# A minibinder against LecE

The target is LecE, from Alcaligenaceae.

Target sequence: MDRGEAWPLFGHFTGVVANMAQALDRERLALAQALGFTLPTLAQHYSRSYHVPLGPLEDIARAIDARGAGPLGPARLAHRYVLEDVPFGLVFQERLARLLGVDCPLLSACITLLEAVYAESFRDRNYLLAELLPEGMSAEALLAACRSACAAS

Starting binder sequence: MLNFLIYFLGFYSSDFFKGFKKFVKKNPENKGKKESKQAKLWLKYFNLIIKKLKKLLKAFKEN

Modelled complex:
């Protein structure tokens, strides 16, 4: 598992993993829509980036992997990056989802899984949340702040 | 499997924050107006997390 060997990441986008990725993508897209913007689907993103036909995510990943064009996994993943970067993004997204009433159970499950794997409370470690999304902030206040982000001096 | 999950979630989060940043900056009702203190705080945070996630994702980039 932790052998330090690089390996093709898109080779793992098969079957049930592709199903999981698509379900997570729907949560991401729903949250963006609730905030007032749209994002391309993961399938659209990868189809355009790697110049493969648009289709089911598993087929796109298979096409990328067959051409040897996809990213390789790192030989070793630095724990510090996971501790600081991914949970800070994901925990913030989870807080946004709760504020907006967007159901993101898979996102929450991924955070909980990572907390178990790393024996850390990532939900308690995002010290910026109190400043960015204060206790008691309403969905209305959040959306108004987004709309006025570039309007006031 | 863990490395794949971390890569996917890093990309997942990075792409979300890039889109959110564009939405905040390109709201047509706000064109040509100065940024508020709240907008500066949000954009500073988005830039920070996008930069951190780029470092994570570079660990997965093809040589």
């Amino acid at each position: 598992m932790d052998r330090g060997e690089a390996w093709p990441l898109f080779g793992h986008f098969t079957g049930v993993v592709a199903n999981m990725a698509q379900a997570l993508d729907r949560e991401r897209l729903a949250l963006a829509q609730a905030l007032g913007f749209t994002l391309p689907t993961l399938a659209q993103h990868y189809s355009r980036s790697y110049h493969v036909p648009l289709g089911p995510l598993e087929d796109i990943a298979r096409a990328i992997d067959a051409r040897g064009a996809g990213p390789l996994g790192p030989a070793r993943l630095a724990h510090r990056y996971v501790l600081e970067d991914v949970p800070f993004g994901l925990v913030f997204q989870e807080r946004l989802a709760r504020l907006l009433g967007v159901d993101c159970p898979l996102l929450s499950a991924c955070i909980t899984l990572l907390e178990a794997v790393y024996a850390e409370s990532f939900r308690d470690r995002n010290y910026l949340l109190a400043e960015l999304l204060p206790e008691g902030m309403s969905a209305e206040a959040l959306l108004a702040a987004c709309r006025s982000a570039c309007a006031a001096s | 499997m863990l490395n794949f999950l971390i890569y996917f979630l890093g990309f997942y989060s990075s792409d979300f924050f890039k889109g959110f940043k564009k939405f905040v900056k390109k709201n047509p009702e706000n064109k040509g107006k100065k940024e508020s203190k709240q907008a500066k705080l949000w954009l500073k945070y988005f830039n920070l997390i996008i930069k951190k996630l780029k470092k994570l994702l570079k660990a997965f980039k093809e040589n």

Structures and outcomes here are computed rather than measured, with every effect on binding judged from a predicted complex.

## Along the binder's first helix

The first candidate carries M to I at position 1 and F to H at position 4, and its predicted complex appears less stable than the starting design. Binder F4 lies against target F13 and V17, whereas the more polar H4 sits by target W7 and L9. Position 1 contributes little in either form. Leaving the hydrophobic patch may be the cost, and the starting design remains the running best.

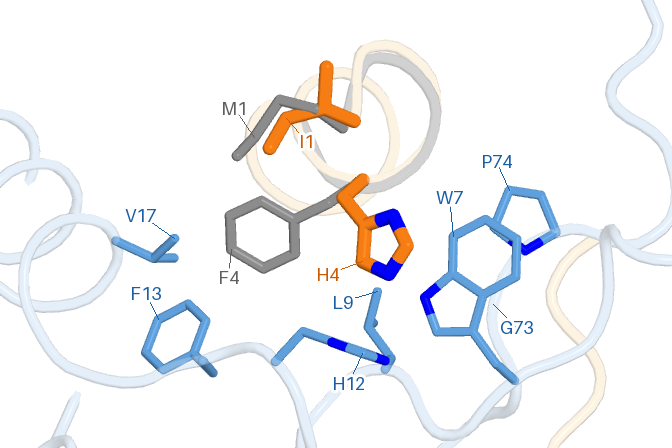
F to H at position 4 and M to I at position 1 near target W7, L9, F13 and V17, with old side chains gray, new ones orange and target residues blue. These views use one predicted model apiece and draw its polar contacts as dashes; the discussion ignores those that don't recur across predictions.

The predicted effect on affinity of I to V at position 6 with G to L at position 19 is detrimental. Binder I6 only grazes target V86, L114 and Y118, and binder G19 is similarly peripheral to target F37 and L39. The candidate has no reliable pose, and these light contacts do not explain the decline.

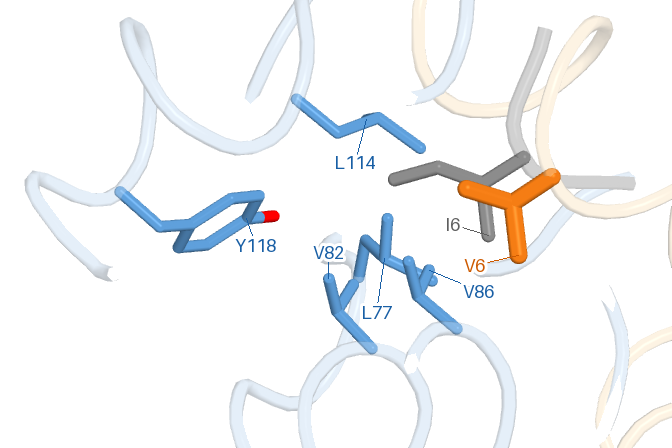
I to V at position 6, with target V82, V86, L114 and Y118.

Think of Y to K at position 12 with F to Y at position 20 as a large downgrade to predicted binding. Binder Y12 rests on target L24, R28 and L90 and hydrogen-bonds to the target backbone, while binder F20 meets target L35, F37, L96 and C146. The model cannot place the candidate with confidence. A positive charge beside target R28, or a hydroxyl among nonpolar side chains, could be responsible.

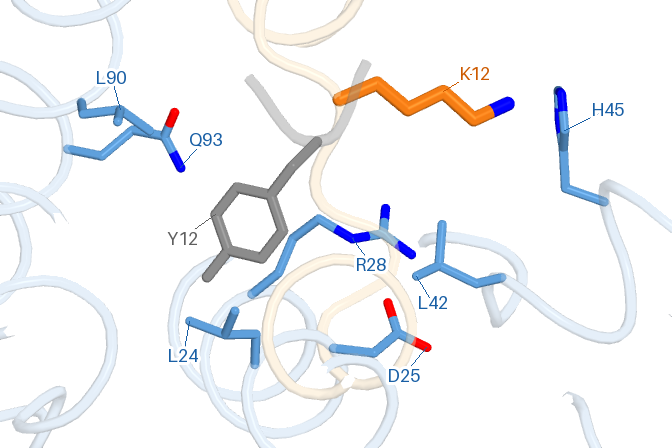
Y to K at position 12, laid onto the earlier design's pose, with target L24, R28 and L90.

Carrying F to D at position 8 and V to K at position 24, the modelled complex appears far less stable than the running best. Binder F8 nestles against target A21, L24 and L42, and binder V24 only brushes target A149 and C150. The new pose is uncertain, but burying a carboxylate in the hydrophobic site at position 8 would probably be expensive.

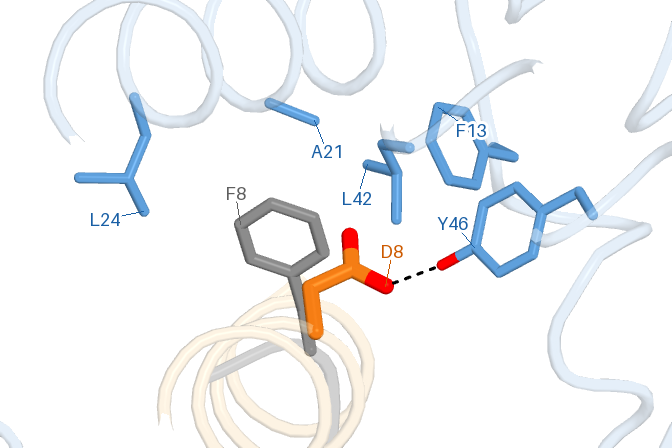
F to D at position 8, with target F13, A21, L24 and L42.

## The connecting loop and both helices

No effect on affinity is expected from K to Y at position 34 with E to N at position 62. Binder K34, in the loop, skims target C150 to A152, and Y34 finds no lasting partner. Position 62 stays clear of the target either way, which fits the neutral result. The starting design is kept.

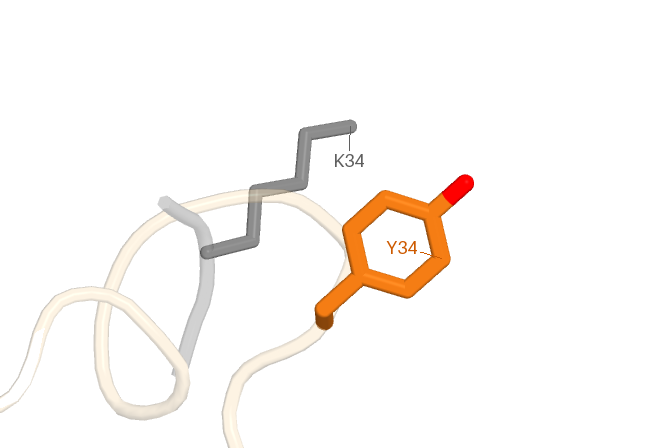
K to Y at position 34, with the old binder laid onto the new pose and no target residue close enough to draw.

F to T at position 60 with E to D at position 62 can be thought of as neutral for predicted binding, and is not retained. Binder F60, near the end of the second helix, leans on target L9, G73 and P74 and shares a backbone hydrogen bond with target L72. T60 only grazes that loop, and position 62 remains unengaged. The ring therefore seems dispensable.

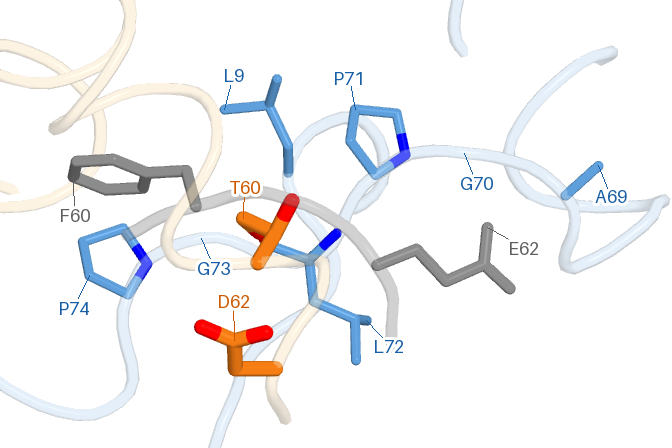
F to T at position 60 and E to D at position 62, with target L9 and P71 to P74.

With D to P at position 15 and N to T at position 30, the predicted complex appears less stable than the running best. Binder D15 forms a salt bridge with target R28, and binder N30 hydrogen-bonds to the backbone of target R147. No dependable pose shows what replaces these contacts. Proline lacks the amide hydrogen a helix needs, so it may distort the binding face.

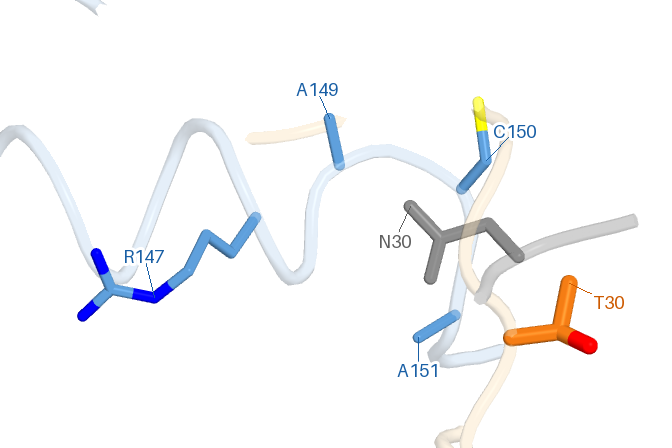
N to T at position 30, laid onto the earlier design's pose, with target R147, C150 and A151.

For S to Y at position 13 with E to V at position 35, the expected effect on affinity is detrimental. Binder S13 hydrogen-bonds to target Q93, while binder E35 makes only glancing contact near the target's C terminus. The candidate's placement is unreliable, though a tyrosine ring may be too bulky for the space serine occupies.

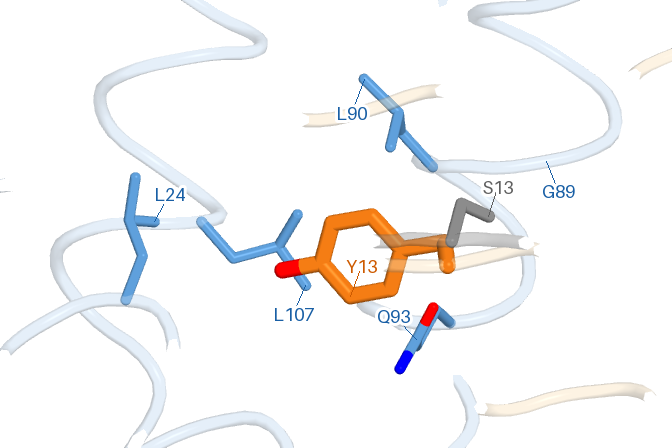
S to Y at position 13, with target G89, L90 and Q93.

Think of K to M at position 34 with F to I at position 60 as a downgrade to predicted binding, although the pose is in doubt. Both positions have already accepted other residues. Losing the light touch of binder K34, or the packing of binder F60 on target G73 and P74, therefore does not explain the result.

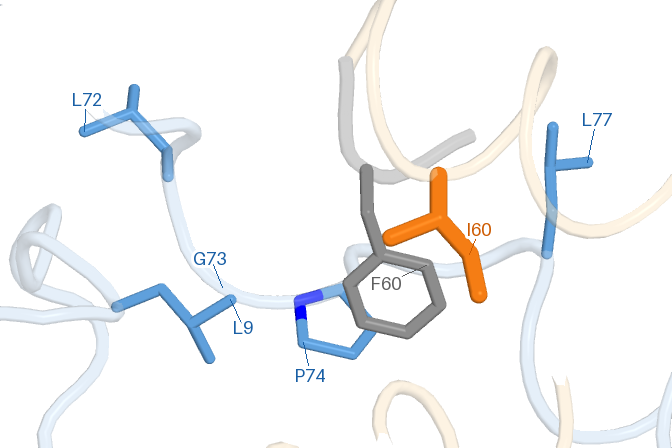
F to I at position 60, with target L9, L72, G73 and P74.

## Side chains facing the target's helices

Carrying Y to L at position 12 and A to V at position 39, the modelled complex appears more stable than the running best. Binder L12 gives up tyrosine's hydrogen bonds but still covers target L24 and R28, so a compact nonpolar group seems sufficient. Binder V39 extends alanine's contact with target A149 to A145, and binder Q38 gains a hydrogen bond to the backbone of target E131. Either mutation could account for the gain, and both enter the new running best.

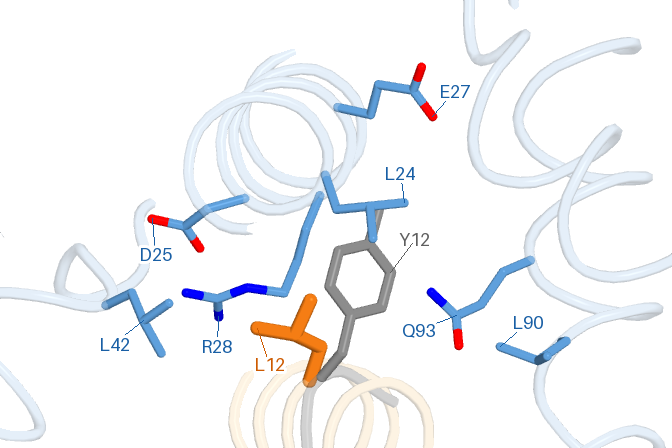
Y to L at position 12, with target L24, D25, R28 and L90.

The predicted effect on affinity of M to F at position 1 with L to W at position 56 is strongly detrimental. Binder F1 reaches target V17 and M20, where methionine has no stable contact. Binder W56 presses on target V86, which leucine only brushes. The added packing does not explain the decline, and it shows that more contact need not mean a better prediction.

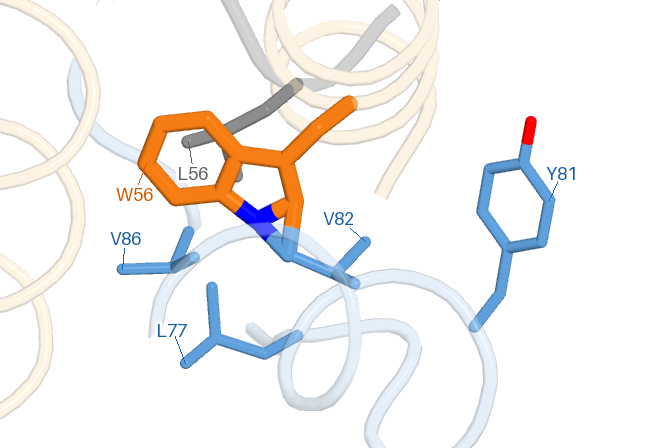
L to W at position 56, with target Y81, V82 and V86.

Regard F to M at position 4 with Q to Y at position 38 as neutral for predicted binding. Binder M4 loses target F13 but, unlike the earlier histidine, stays nonpolar and keeps target V17. Binder Y38 trades glutamine's hydrogen bonds to the backbone of target E131 and L132 for packing on target P134 and M137. The exchanges may balance, and neither mutation is kept.

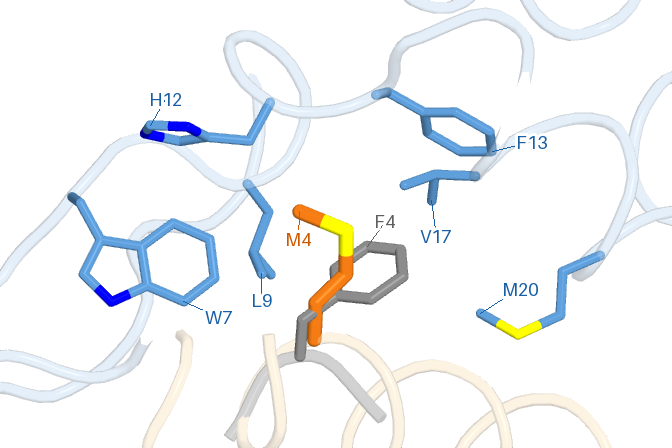
F to M at position 4, with target W7, L9, F13 and V17.

With F to M at position 11 and P to V at position 28, the predicted complex appears more stable than the running best. Binder F11 spans target L42, H45 and Y46, while M11 settles mainly on Y46. Binder V28 only skims target S148, but neighbouring binder N27 now hydrogen-bonds to the backbone of target C146 and lies against R147. Removing proline may let this part of the helix sit better, though the two effects cannot be separated. Both mutations are carried forward.

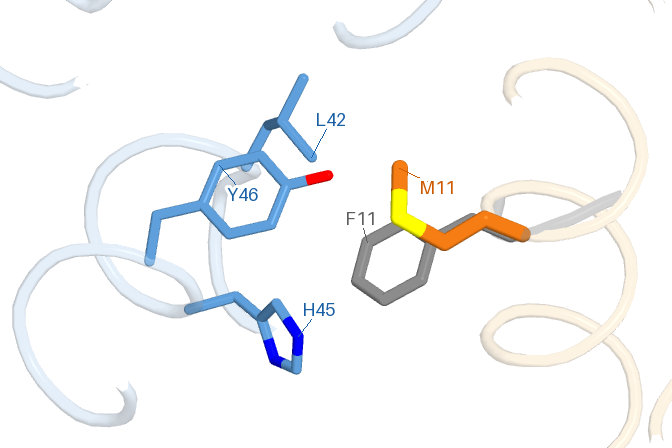
F to M at position 11, with target L42, H45 and Y46.

## Hydrophobic patches and their polar rim

No effect on affinity is expected from F to L at position 8 with Y to W at position 45. Of phenylalanine's partners, target F13, A21, L24 and L42, binder L8 retains A21. Binder W45 keeps tyrosine's contacts with target F92, L128 and L132 and adds F88. Both sites seem to accept another hydrophobic shape, and the running best is unchanged.

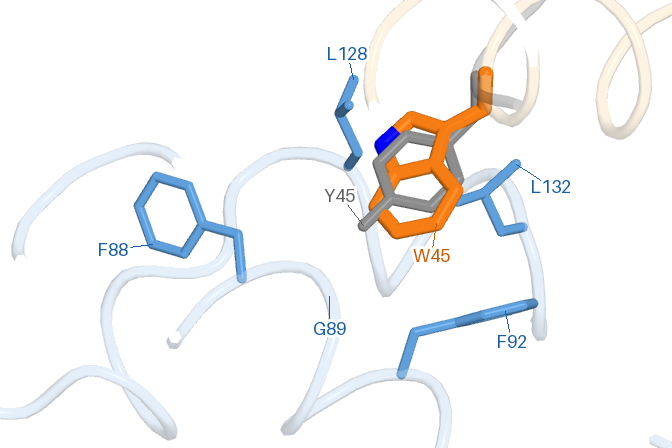
Y to W at position 45, with target F88, F92, L128 and L132.

Think of F to T at position 8 with L to A at position 53 as a downgrade to predicted binding. Binder T8 scarcely reaches target A21, and binder A53 loses leucine's hold on target V86. The hydrogen bond from binder S13 to target Q93 also disappears. Both replacements plausibly leave hydrophobic surface uncovered.

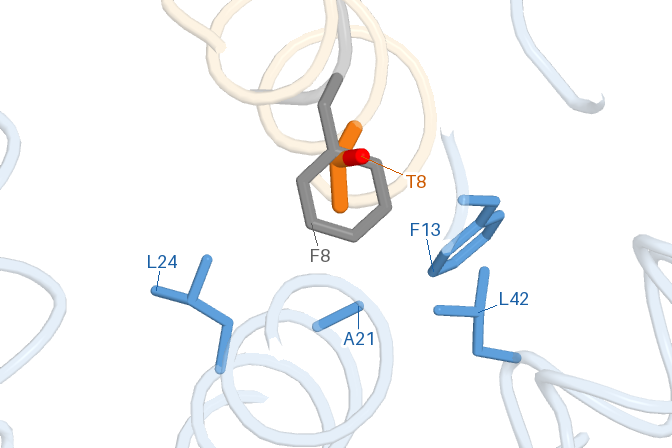
F to T at position 8, with target F13, A21, L24 and L42.

Carrying F to L at position 17 and Q to E at position 38, the modelled complex appears far less stable than the running best. Binder F17 covers target G89, F92 and Q93, but L17 keeps only F92. Binder E38 loses glutamine's hydrogen bond to the backbone of target L132 and only grazes M137. Tyrosine also forgoes that bond, so the likelier culprits are the smaller residue at 17 or a negative charge near target E131.

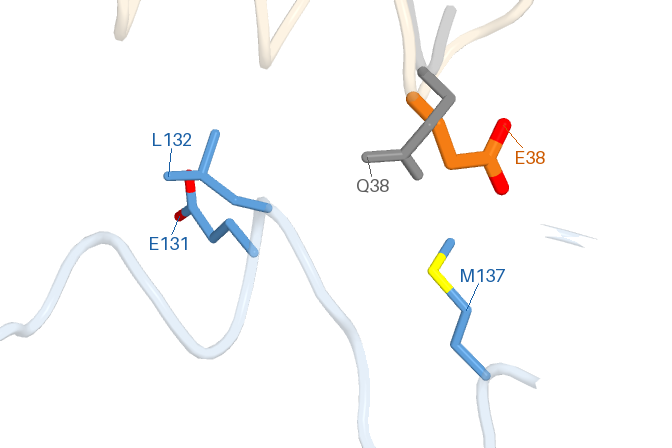
Q to E at position 38, with target E131, L132 and M137.

The expected effect on affinity of F to I at position 8 with F to Y at position 23 is beneficial. Binder I8 keeps only target F13, but binder L12 gains target L24 and D25, and binder Y7 hydrogen-bonds to target Y46. Binder Y23 stays on target G36 and F37 while leaving C146. A smaller hydrophobic residue at 8 may let its neighbours settle, yet the leucine candidate makes the same Y7 bond without improving, so the credit is uncertain. Both mutations join the running best.

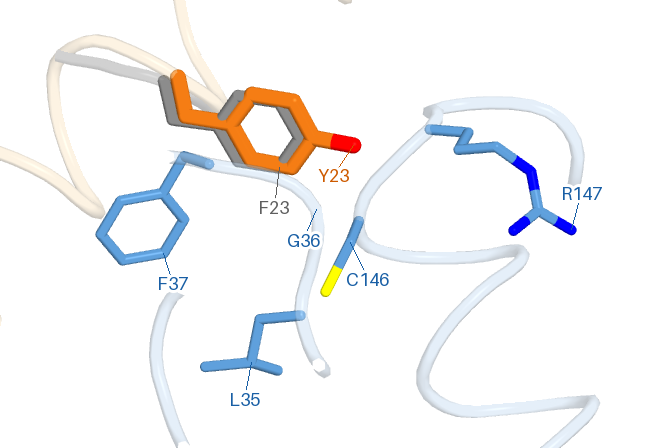
F to Y at position 23, with target G36, F37 and C146.

D to L at position 15 with Q to Y at position 38 amounts to a neutral change for predicted binding. Binder D15 by now only grazes target R28, so there is little to lose, and L15 rests on target H45. Binder Y38 again swaps hydrogen bonds for contact with target P134 and M137. Neither mutation is retained.

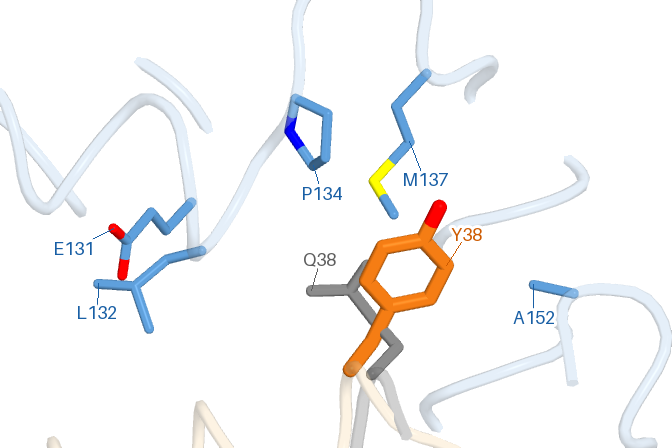
Q to Y at position 38, with target E131, L132, P134 and M137.

## The whole interface

The best design overall combines F to I at position 8, F to M at 11, Y to L at 12, F to Y at 23, P to V at 28 and A to V at 39. Its interface is modelled with confidence, and its predicted binding is far better than that of the starting design.

Final binder sequence: MLNFLIYILGMLSSDFFKGFKKYVKKNVENKGKKESKQVKLWLKYFNLIIKKLKKLLKAFKEN

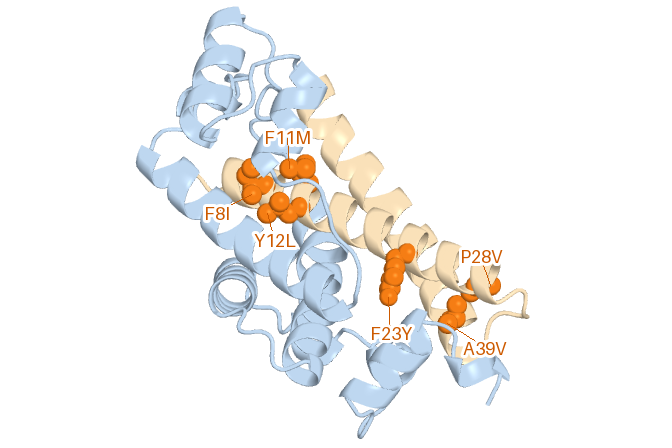
The final complex, with the target pale blue, the binder pale orange and side chains that differ from the start as orange spheres.

The predictions favor a continuous hydrophobic face on the binder's first helix. Binder positions 4, 8, 11 and 12 suit nonpolar residues against target F13, V17, L24, L42 and Y46, and they need not be aromatic. Binder F16, F17 and F20 cover target L35, F37, F92 and L96, and are best left as phenylalanine on present evidence, although F16 is never varied.

On the second helix, the predictions favor an aromatic residue at binder position 45 against target F92 and L132, and leucine at 53 against target V86. The unvaried binder W42 and F46 add further packing. Polar contacts complete the fit: binder Y7 with target Y46, binder S13 with target Q93, and binder N27 and Q38 with the target backbone, though tyrosine can stand in at 38.

Because mutations are tested in pairs, the cautions are inferences. The predictions disfavor charge at binder positions 8 and 12, a small polar residue at 8, an acid at 38, proline within the first helix, and extra bulk at 13 or at 1 and 56 together.